Researcher: The target is the copper chaperone CopZ from Maribacter: MKIKALTLLLFIAFISCNSSKKSISSSDKTIVATTNNTAIILIEGMACQEGCANKIQTNLLQIDGIEEATISYEKAKGEVVFNPNKVSSETILKTITNTKVKDYVYTIKNVEIKK

The starting nanobody, numbered sequentially rather than by an antibody scheme, is: EVQLLESGGGLVQAGDSLRLSCAASGRTSDLAAMGWFRQAPGKEREFVAAIILYNDKTYYADSVKGRFTISRDNAKNTVYLQMNSLKPEDTAIYYCAANRALVIDLIRSEELYNYWGQGTQVTVSS

Co-folded model of the target and the binder:
């Protein structure tokens, strides 16, 4: 009768609060881990880390869909982690070659896309 | 996965023009290079033309330079080969090819290209 109905309401409310919220938040990890690609890019024409390479890196990091960008003058290389659903490799390469620092000309020697 | 589908082949007379199309479908956002190769009967497949997608720079075999033009549309999923002043020696199966990696020194080499269409026949009669 009335006491059994009250106990059932408390039991349902208690279960609902404890179990459903925690499990749902874990789904975000799967989406982030599986969607990004890495572009390995050999770049000719950089003259130093601070003037050329860092400017290219800054310009890349402003693009929506770029998660990480590391441009190394010493290695003549860029490593760019990106979401291919938001940004294309074409846009990444154009951004590198269109970066303006004095009269330097940046060219792409090689690119490889890794999943 | 990327799929390439060629179209526009056919039978034409020497001196005629023909335009081949290659439609790319699937995951195309990472493509770095596209090109055309051809294989005549009894011969090895040979390079015809290529385009680098980020800057539209083009490359041609010496045998087609000045007669053929590679281009792409604004959607960037379709590549064209405009073939002018066709000769009987242009008779071949024409293959579209694409790749996600770009190695400039290999742009003319089959080794660069991991994705291939099934080909379209071009026959030039005298």
């Amino acid at each position: 009768m009335k006491i059994k109905a009250l106990t059932l309401l408390l039991f349902i409310a208690f279960i609902s609060c404890n179990s459903s919220k925690k499990s749902i938040s874990s789904s975000d990890k799967t989406i982030v881990a599986t969607t990004n690609n890495t572009a390995i890019i050999l770049i000719e024409g950089m003259a130093c880390q601070e003037g050329c390479a860092n400017k290219i890196q800054t310009n890349l990091l402003q693009i929506d869909g770029i998660e990480e960008a590391t441009i190394s003058y010493e290695k003549a290389k860029g490593e760019v982690v990106f979401n291919p659903n938001k940004v294309s490799s074409e846009t990444i390469l154009k951004t590198i070659t269109n970066t303006k620092v004095k009269d330097y000309v940046y060219t792409i020697k090689n690119v490889e896309i890794k999943k | 996965e990327v799929q390439l589908l060629e179209s526009g082949g056919g039978l034409v007379q020497a001196g005629d023009s023909l335009r081949l199309s290659c439609a790319a479908s699937g995951r195309t956002s990472d493509l770095a290079a596209m090109g055309w190769f051809r294989q005549a009967p009894g011969k090895e497949r040979e390079f015809v033309a290529a385009i680098i997608l980020y800057n539209d720079k083009t490359y041609y075999a010496d045998s087609v330079k000045g007669r053929f033009t590679i281009s792409r549309d604004n959607a960037k999923n379709t590549v064209y080969l405009q073939m002018n002043s066709l000769k009987p020696e242009d008779t071949a199966i024409y293959y579209c090819a694409a790749n996600r990696a770009l190695v400039i020194d290999l742009i003319r080499s089959e080794e660069l290209y991991n994705y291939w269409g099934q080909g379209t026949q071009v026959t030039v009669s005298s």

Modeller: All the structures and binding effects discussed here are computed, and none is measured.

Researcher: Is there any binding benefit from Ala32Ile, in the binder's CDR1?

Modeller: Yes, a predicted benefit. The starting design has no reliable pose, whereas this mutant settles with Ile32 lightly touching the target's Ser89, Leu93 and Val111. The larger hydrophobic side chain may help seat CDR1 between a helix and a strand, though such light contacts explain little. This becomes the parent sequence.

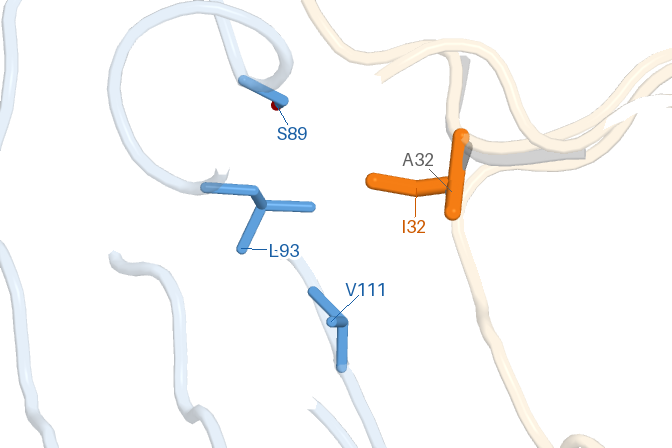
Ala32Ile, with the old side chain in gray, the new one in orange, and target residues Ser89, Leu93 and Val111 in blue. Dashes in these pictures mark polar contacts in a single prediction; the text follows the consensus of the predictions, so the two can differ.

Researcher: Does the CDR3 mutant Ala101Leu bind more tightly than the parent sequence?

Modeller: No, it is predicted to bind about as tightly. Alanine grazes the target's Val111, while leucine rests against its Glu112. The binder's Leu31 and Arg100 also gain backbone hydrogen bonds, to target Ser89 and Ile113 respectively. The additions bring no clear advantage, so Ala101 stays.

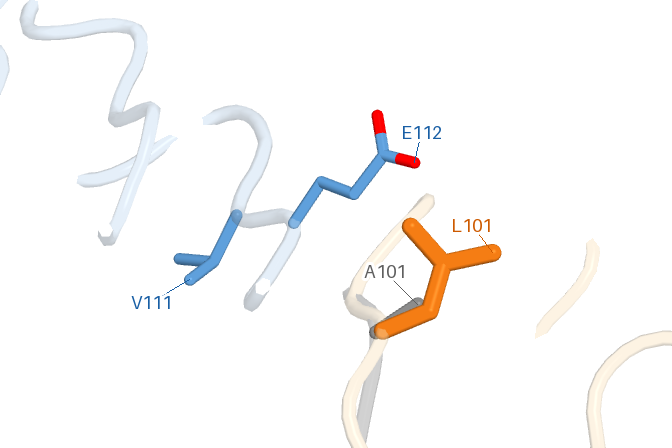
Ala101Leu beside target residues Val111 and Glu112.

Researcher: Is binding preserved, improved or reduced following Leu102Gly in CDR3?

Modeller: Reduced, in the prediction. Glycine keeps the backbone hydrogen bond to Val111 on the target strand but loses leucine's packing there, and the binder's Asp30 comes off target Ile113. New contacts elsewhere do not compensate. Glycine's flexibility may make the strand pairing costlier to hold, and Leu102 is kept.

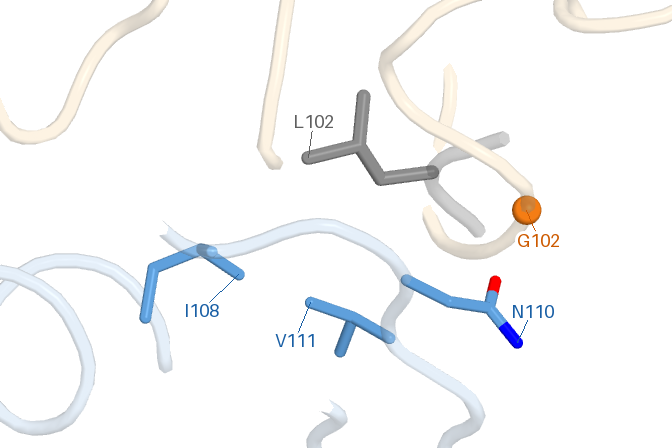
Leu102Gly with target residues Ile108, Asn110 and Val111.

Researcher: What happens to binding when CDR1 carries Ser29Asn?

Modeller: It is predicted to stay level. Both residues hydrogen-bond to the backbone of the target's Pro84, lie against Ser88 and pair backbone to backbone with Ser89. Asparagine adds packing against Pro84, but seems to do much the same job as serine, which remains.

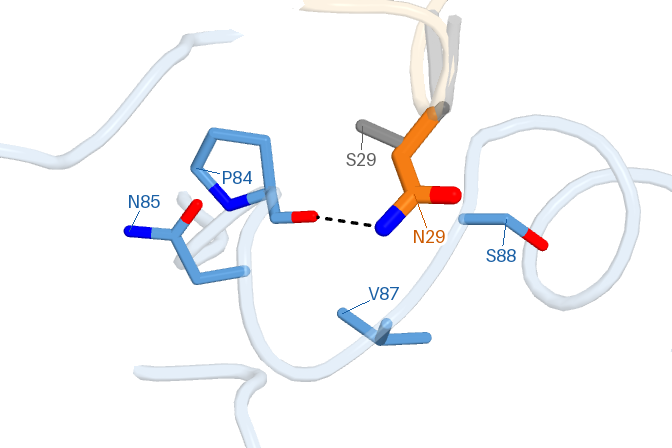
Ser29Asn near target residues Pro84, Asn85, Val87 and Ser88.

Researcher: What happens if we go with Tyr54Glu in CDR2?

Modeller: Predicted binding gets much weaker, and the mutant has no dependable pose. Tyrosine lies across the target helix at Glu90, Leu93, Lys94 and Thr97, and reaches Ile108 on the strand. Glutamate removes that broad ring and would put a negative charge near Glu90 and hydrophobic side chains, a plausible mismatch. Tyr54 stays.

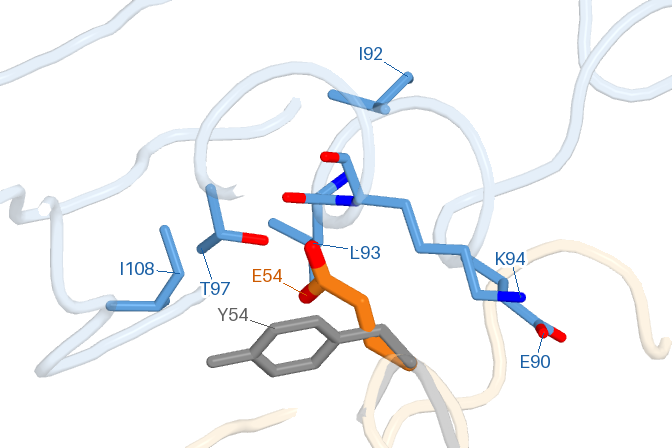
Tyr54Glu laid onto the parent's pose, with target residues including Glu90, Leu93, Lys94, Thr97 and Ile108.

Researcher: Does Ala101Met in CDR3 offer any benefit?

Modeller: Neither benefit nor harm is predicted. Like leucine, methionine trades a light touch on the target's Val111 for packing against its Glu112. A charged neighbour probably offers little reward for a longer hydrophobic side chain, and the parent sequence is unchanged.

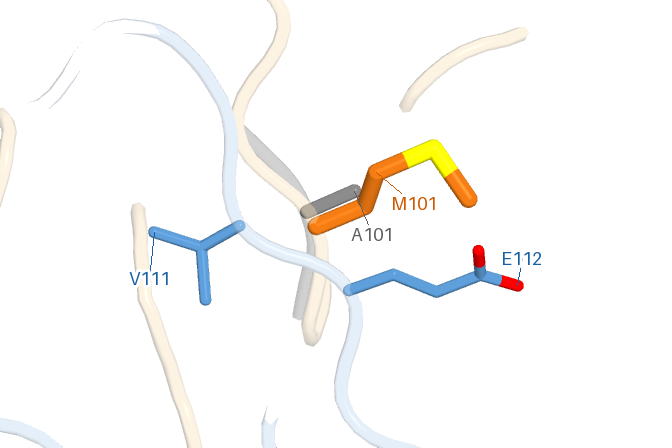
Ala101Met next to target residues Val111 and Glu112.

Researcher: Does Arg27Asn, in CDR1, make the binder hold more tightly than the parent sequence?

Modeller: No, modelled binding is about the same. Arginine only brushes the target's Asn37 and Lys115, and asparagine makes no lasting contact. The position appears peripheral, with little to lose, and Arg27 is retained.

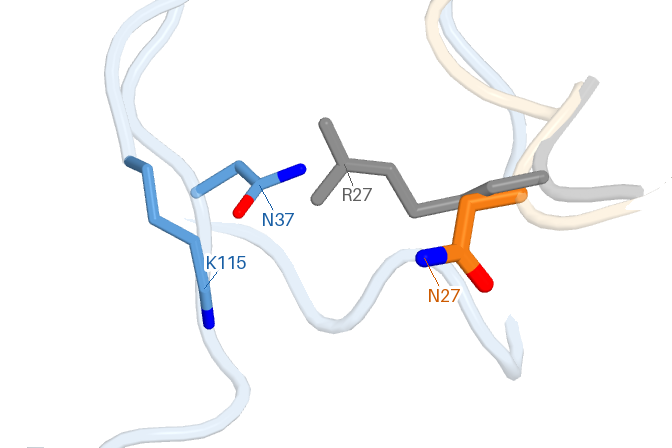
Arg27Asn with target residues Asn37 and Lys115.

Researcher: Does Ser29Gly in CDR1 preserve, improve or reduce binding?

Modeller: It preserves predicted binding. The side-chain hydrogen bond to the target's Pro84 and the packing against Ser88 disappear, but glycine still bonds to Ser89 through its backbone. That suggests the main chain matters most here. Ser29 stays.

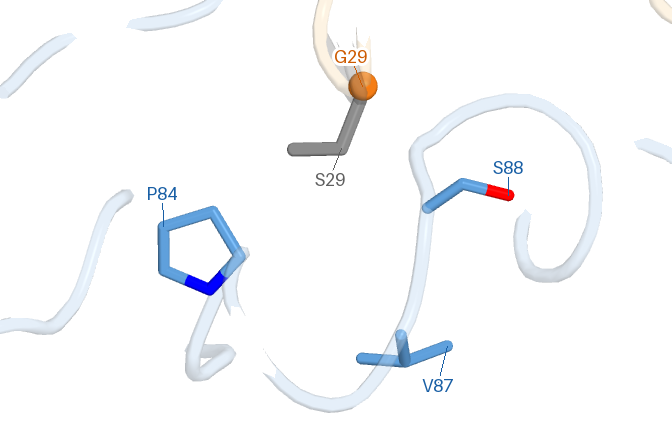
Ser29Gly beside target residues Pro84, Val87 and Ser88.

Researcher: What becomes of binding when CDR2 carries Tyr54Pro?

Modeller: It is predicted to deteriorate sharply, with no convincing pose left. Proline cannot cover the target's helix and Ile108 as tyrosine does, and it may distort the loop. Since glutamate also fares badly, losing the aromatic ring is the likely common cause. Tyr54 is kept.

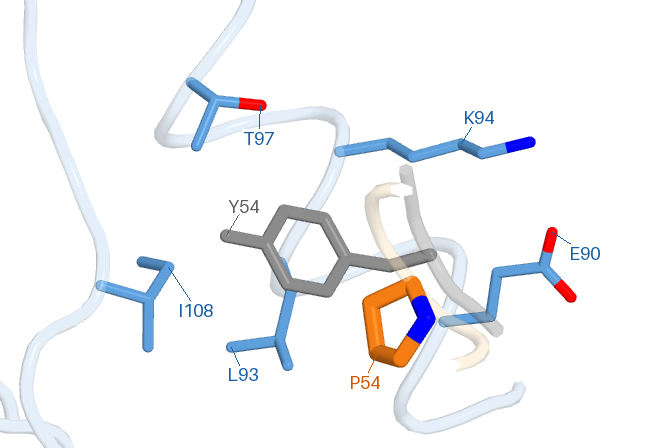
Tyr54Pro with target residues Glu90, Leu93, Lys94, Thr97 and Ile108.

Researcher: And if we go with Leu102Val in CDR3?

Modeller: Computed binding gets far weaker. Leucine both packs against the target's Val111 and pairs with its backbone, while the valine mutant cannot be placed with confidence. This parent sequence may depend on leucine's reach, but without a pose the cause is uncertain. Leu102 remains.

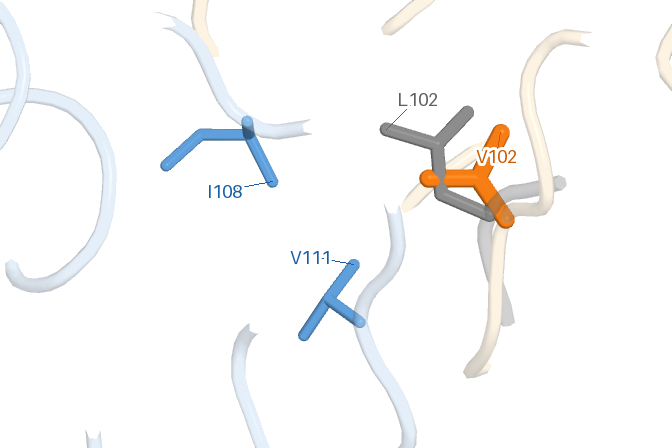
Leu102Val near target residues Ile108 and Val111.

Researcher: Is there any benefit from Asp30Thr in CDR1?

Modeller: Yes, a large predicted benefit. Aspartate hydrogen-bonds to the target's Asn37 and rests against Ile113. Threonine gives up that bond and packs against both Phe82 and Ile113. The binder's Ile32 and Arg100 also close onto Ile113, with Arg100 adding a backbone hydrogen bond. A small, uncharged side chain with a methyl group probably suits this hydrophobic patch better than a carboxylate. Thr30 joins Ile32 in the parent sequence.

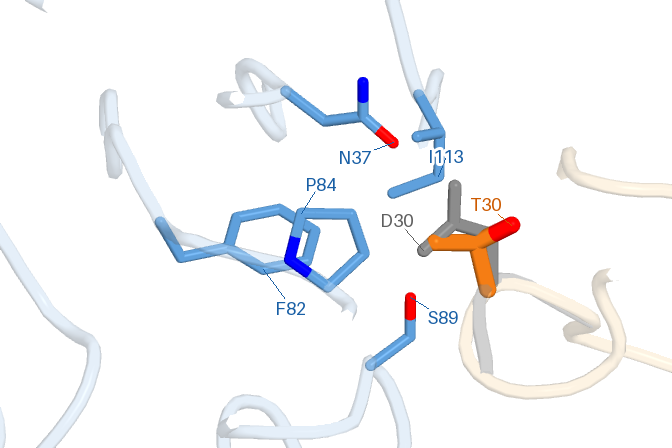
Asp30Thr among target residues Asn37, Phe82, Pro84, Ser89 and Ile113.

Researcher: Does the Thr30Ala mutant bind more tightly than that new parent sequence?

Modeller: No, less tightly, according to the prediction. Alanine loses the packing against the target's Phe82 and only skims Asn37, Ser89 and Ile113, while the binder's Tyr54 slips off target Lys94. Alanine is probably too small to fill the patch, so Thr30 stays.

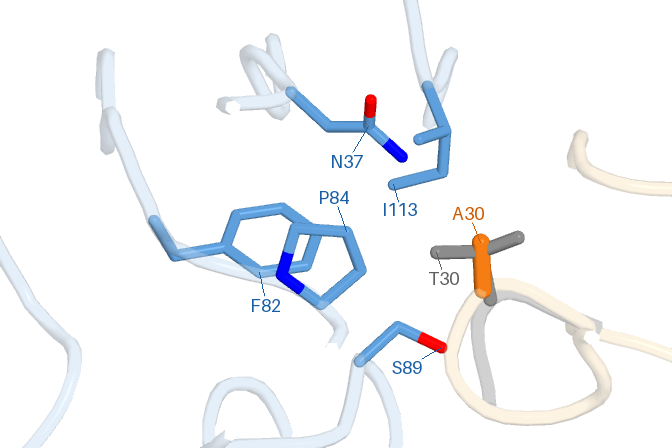
Thr30Ala with target residues Asn37, Phe82, Pro84, Ser89 and Ile113.

Researcher: Is binding preserved, improved or reduced after Leu112Glu in the binder's CDR3?

Modeller: Improved, as modelled, although neither residue makes steady contact with the target. Elsewhere, the binder's Leu31 and Ile104 gain backbone hydrogen bonds to target Ser89 and Lys109, and Ala101 meets the target's own Glu112. The binder's Tyr54, Arg100 and Leu102 lose packing against target Lys94, Ile113 and Val111, respectively. An indirect effect on loop shape is possible, but the contacts do not settle it. The substitution enters the parent sequence.

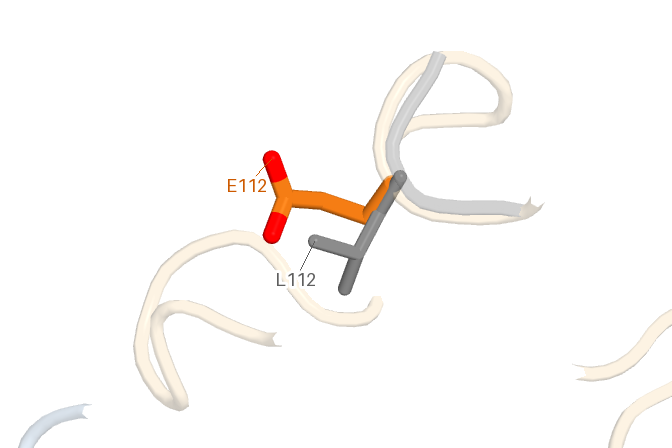
Leu112Glu on the binder, with no target residue near enough to be drawn.

Researcher: What happens when this updated parent sequence carries Leu102Val?

Modeller: Binding is expected to stay level, in contrast to the large loss earlier. Both residues make the backbone hydrogen bond to the target's Val111. Leucine no longer packs against Val111 in this parent, so shortening it may cost little. The same substitution can behave differently as the surrounding sequence changes. Leu102 is retained.

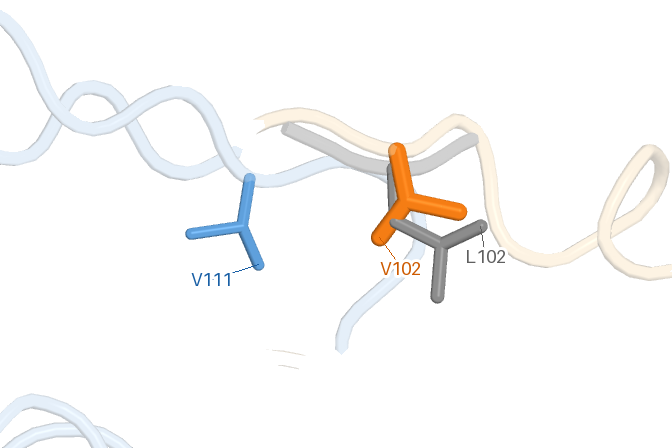
Leu102Val beside target residue Val111.

Researcher: What happens to binding if we choose Ile104Asp in CDR3?

Modeller: It gets weaker in the prediction. Isoleucine packs against the target's Lys109 and pairs with its backbone, whereas aspartate merely grazes Asn110. The binder's Asp105 also loses its salt bridge to Lys109, and Tyr54 and Ala101 lose some packing. An acid near lysine might look attractive, but this position seems to need nonpolar contact with the lysine's hydrocarbon stem. Ile104 stays.

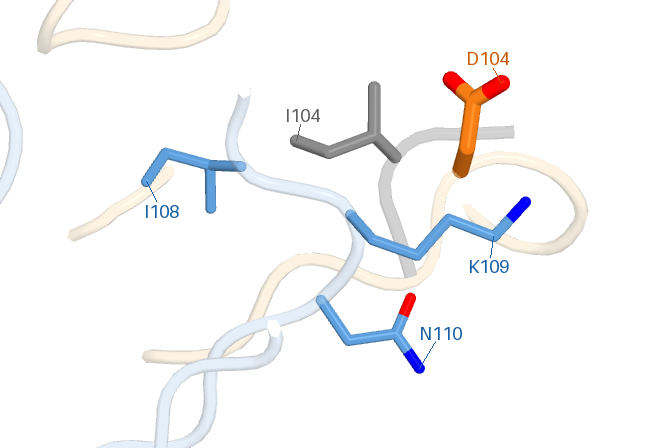
Ile104Asp with target residues Ile108, Lys109 and Asn110.

Researcher: Is anything gained from Val103Trp in CDR3?

Modeller: No gain and no harm are predicted. Valine lies against the target's Asn110, and tryptophan extends that contact to Leu42 and Lys109. However, the salt bridge from the binder's Asp105 to Lys109 is lost, which may offset the extra packing. Val103 remains.

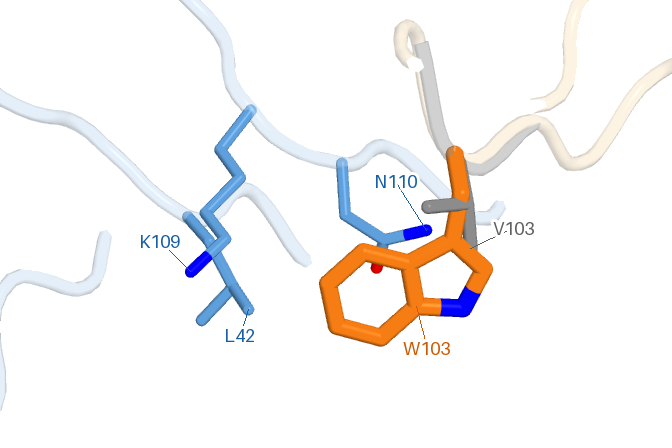
Val103Trp near target residues Leu42, Lys109 and Asn110.

Researcher: Does the CDR1 mutant Ser29Thr bind more tightly than the parent sequence?

Modeller: No, its computed binding is about equal. Threonine reproduces serine's hydrogen bonds to the target's Pro84 and Ser89 and its packing against Ser88. The added methyl group finds no new partner, and Ser29 is kept.

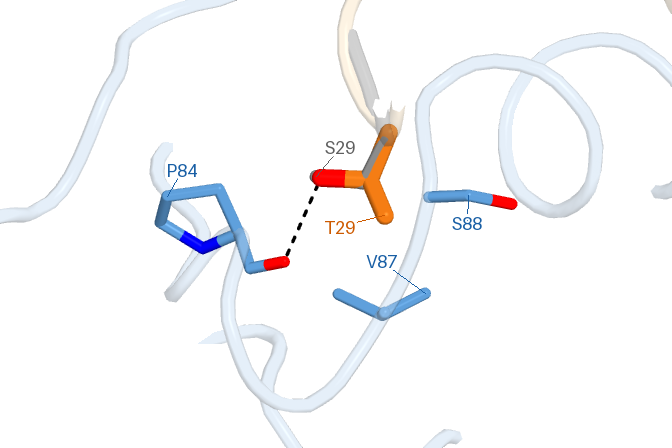
Ser29Thr next to target residues Pro84, Val87 and Ser88.

Researcher: Is binding preserved, improved or reduced following Thr30Gln in CDR1?

Modeller: Greatly reduced, by prediction. Glutamine hydrogen-bonds to the target's Asn37 and packs against Pro84 and Ile113, but loses threonine's contact with Phe82. As with aspartate, bonding to Asn37 seems a poor exchange for a compact fit against Phe82. Thr30 stays.

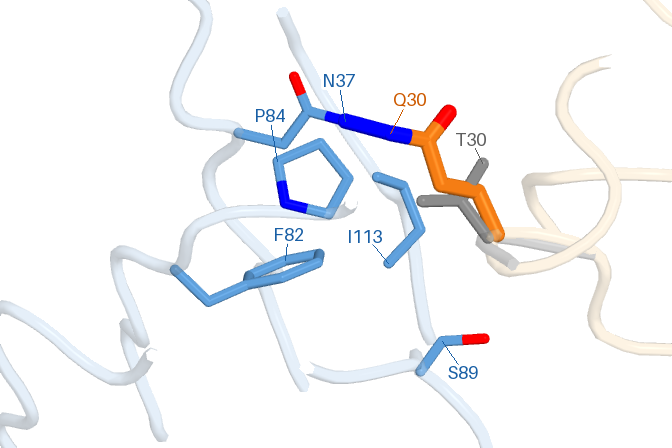
Thr30Gln among target residues Asn37, Phe82, Pro84, Ser89 and Ile113.

Researcher: Which design comes out best overall?

Modeller: The one carrying Ala32Ile, Asp30Thr and Leu112Glu, which has a confidently modelled interface and is predicted to bind far better than the start: EVQLLESGGGLVQAGDSLRLSCAASGRTSTLIAMGWFRQAPGKEREFVAAIILYNDKTYYADSVKGRFTISRDNAKNTVYLQMNSLKPEDTAIYYCAANRALVIDLIRSEEEYNYWGQGTQVTVSS

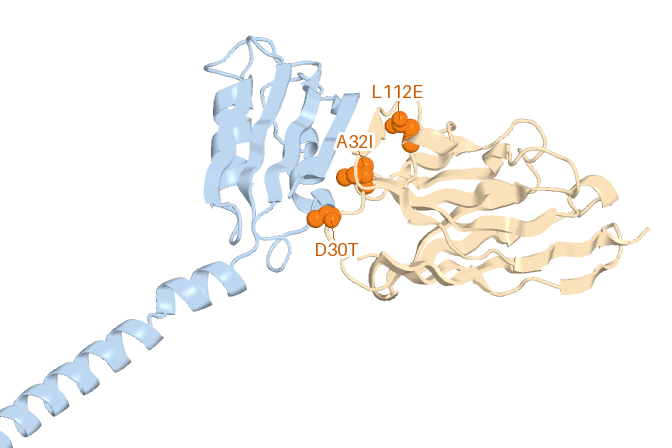
The whole final complex, with the target in pale blue, the binder in pale orange and the side chains changed by Ala32Ile, Asp30Thr and Leu112Glu as orange spheres.

Researcher: So what does this target want from a binder?

Modeller: The predictions favor close nonpolar packing combined with backbone pairing. In CDR1, that means threonine at position 30 against the target's Phe82 and Ile113, and isoleucine at 32 against its Val111 and Ile113. In CDR2, they favor the aromatic Tyr54 across the target helix and Ile108, while the binder's framework Arg72 forms a salt bridge with target Glu90.

In CDR3, the backbones of Arg100, Leu102 and Ile104 pair with the target strand at Ile113, Val111 and Lys109. The favored arrangement keeps a hydrophobic side chain at 104, with Asp105 supplying the charge partner for Lys109. Glutamate is preferred to leucine at binder position 112, apparently for indirect reasons.

The predictions argue against glutamate or proline at binder position 54, aspartate, alanine or glutamine at 30, glycine at 102 and aspartate at 104. Valine at 102 is tolerated only in the later parent sequence, so leucine is safer. Positions 27, 29, 101 and 103 accept the substitutions tried, but even those that add contacts bring no clear predicted gain.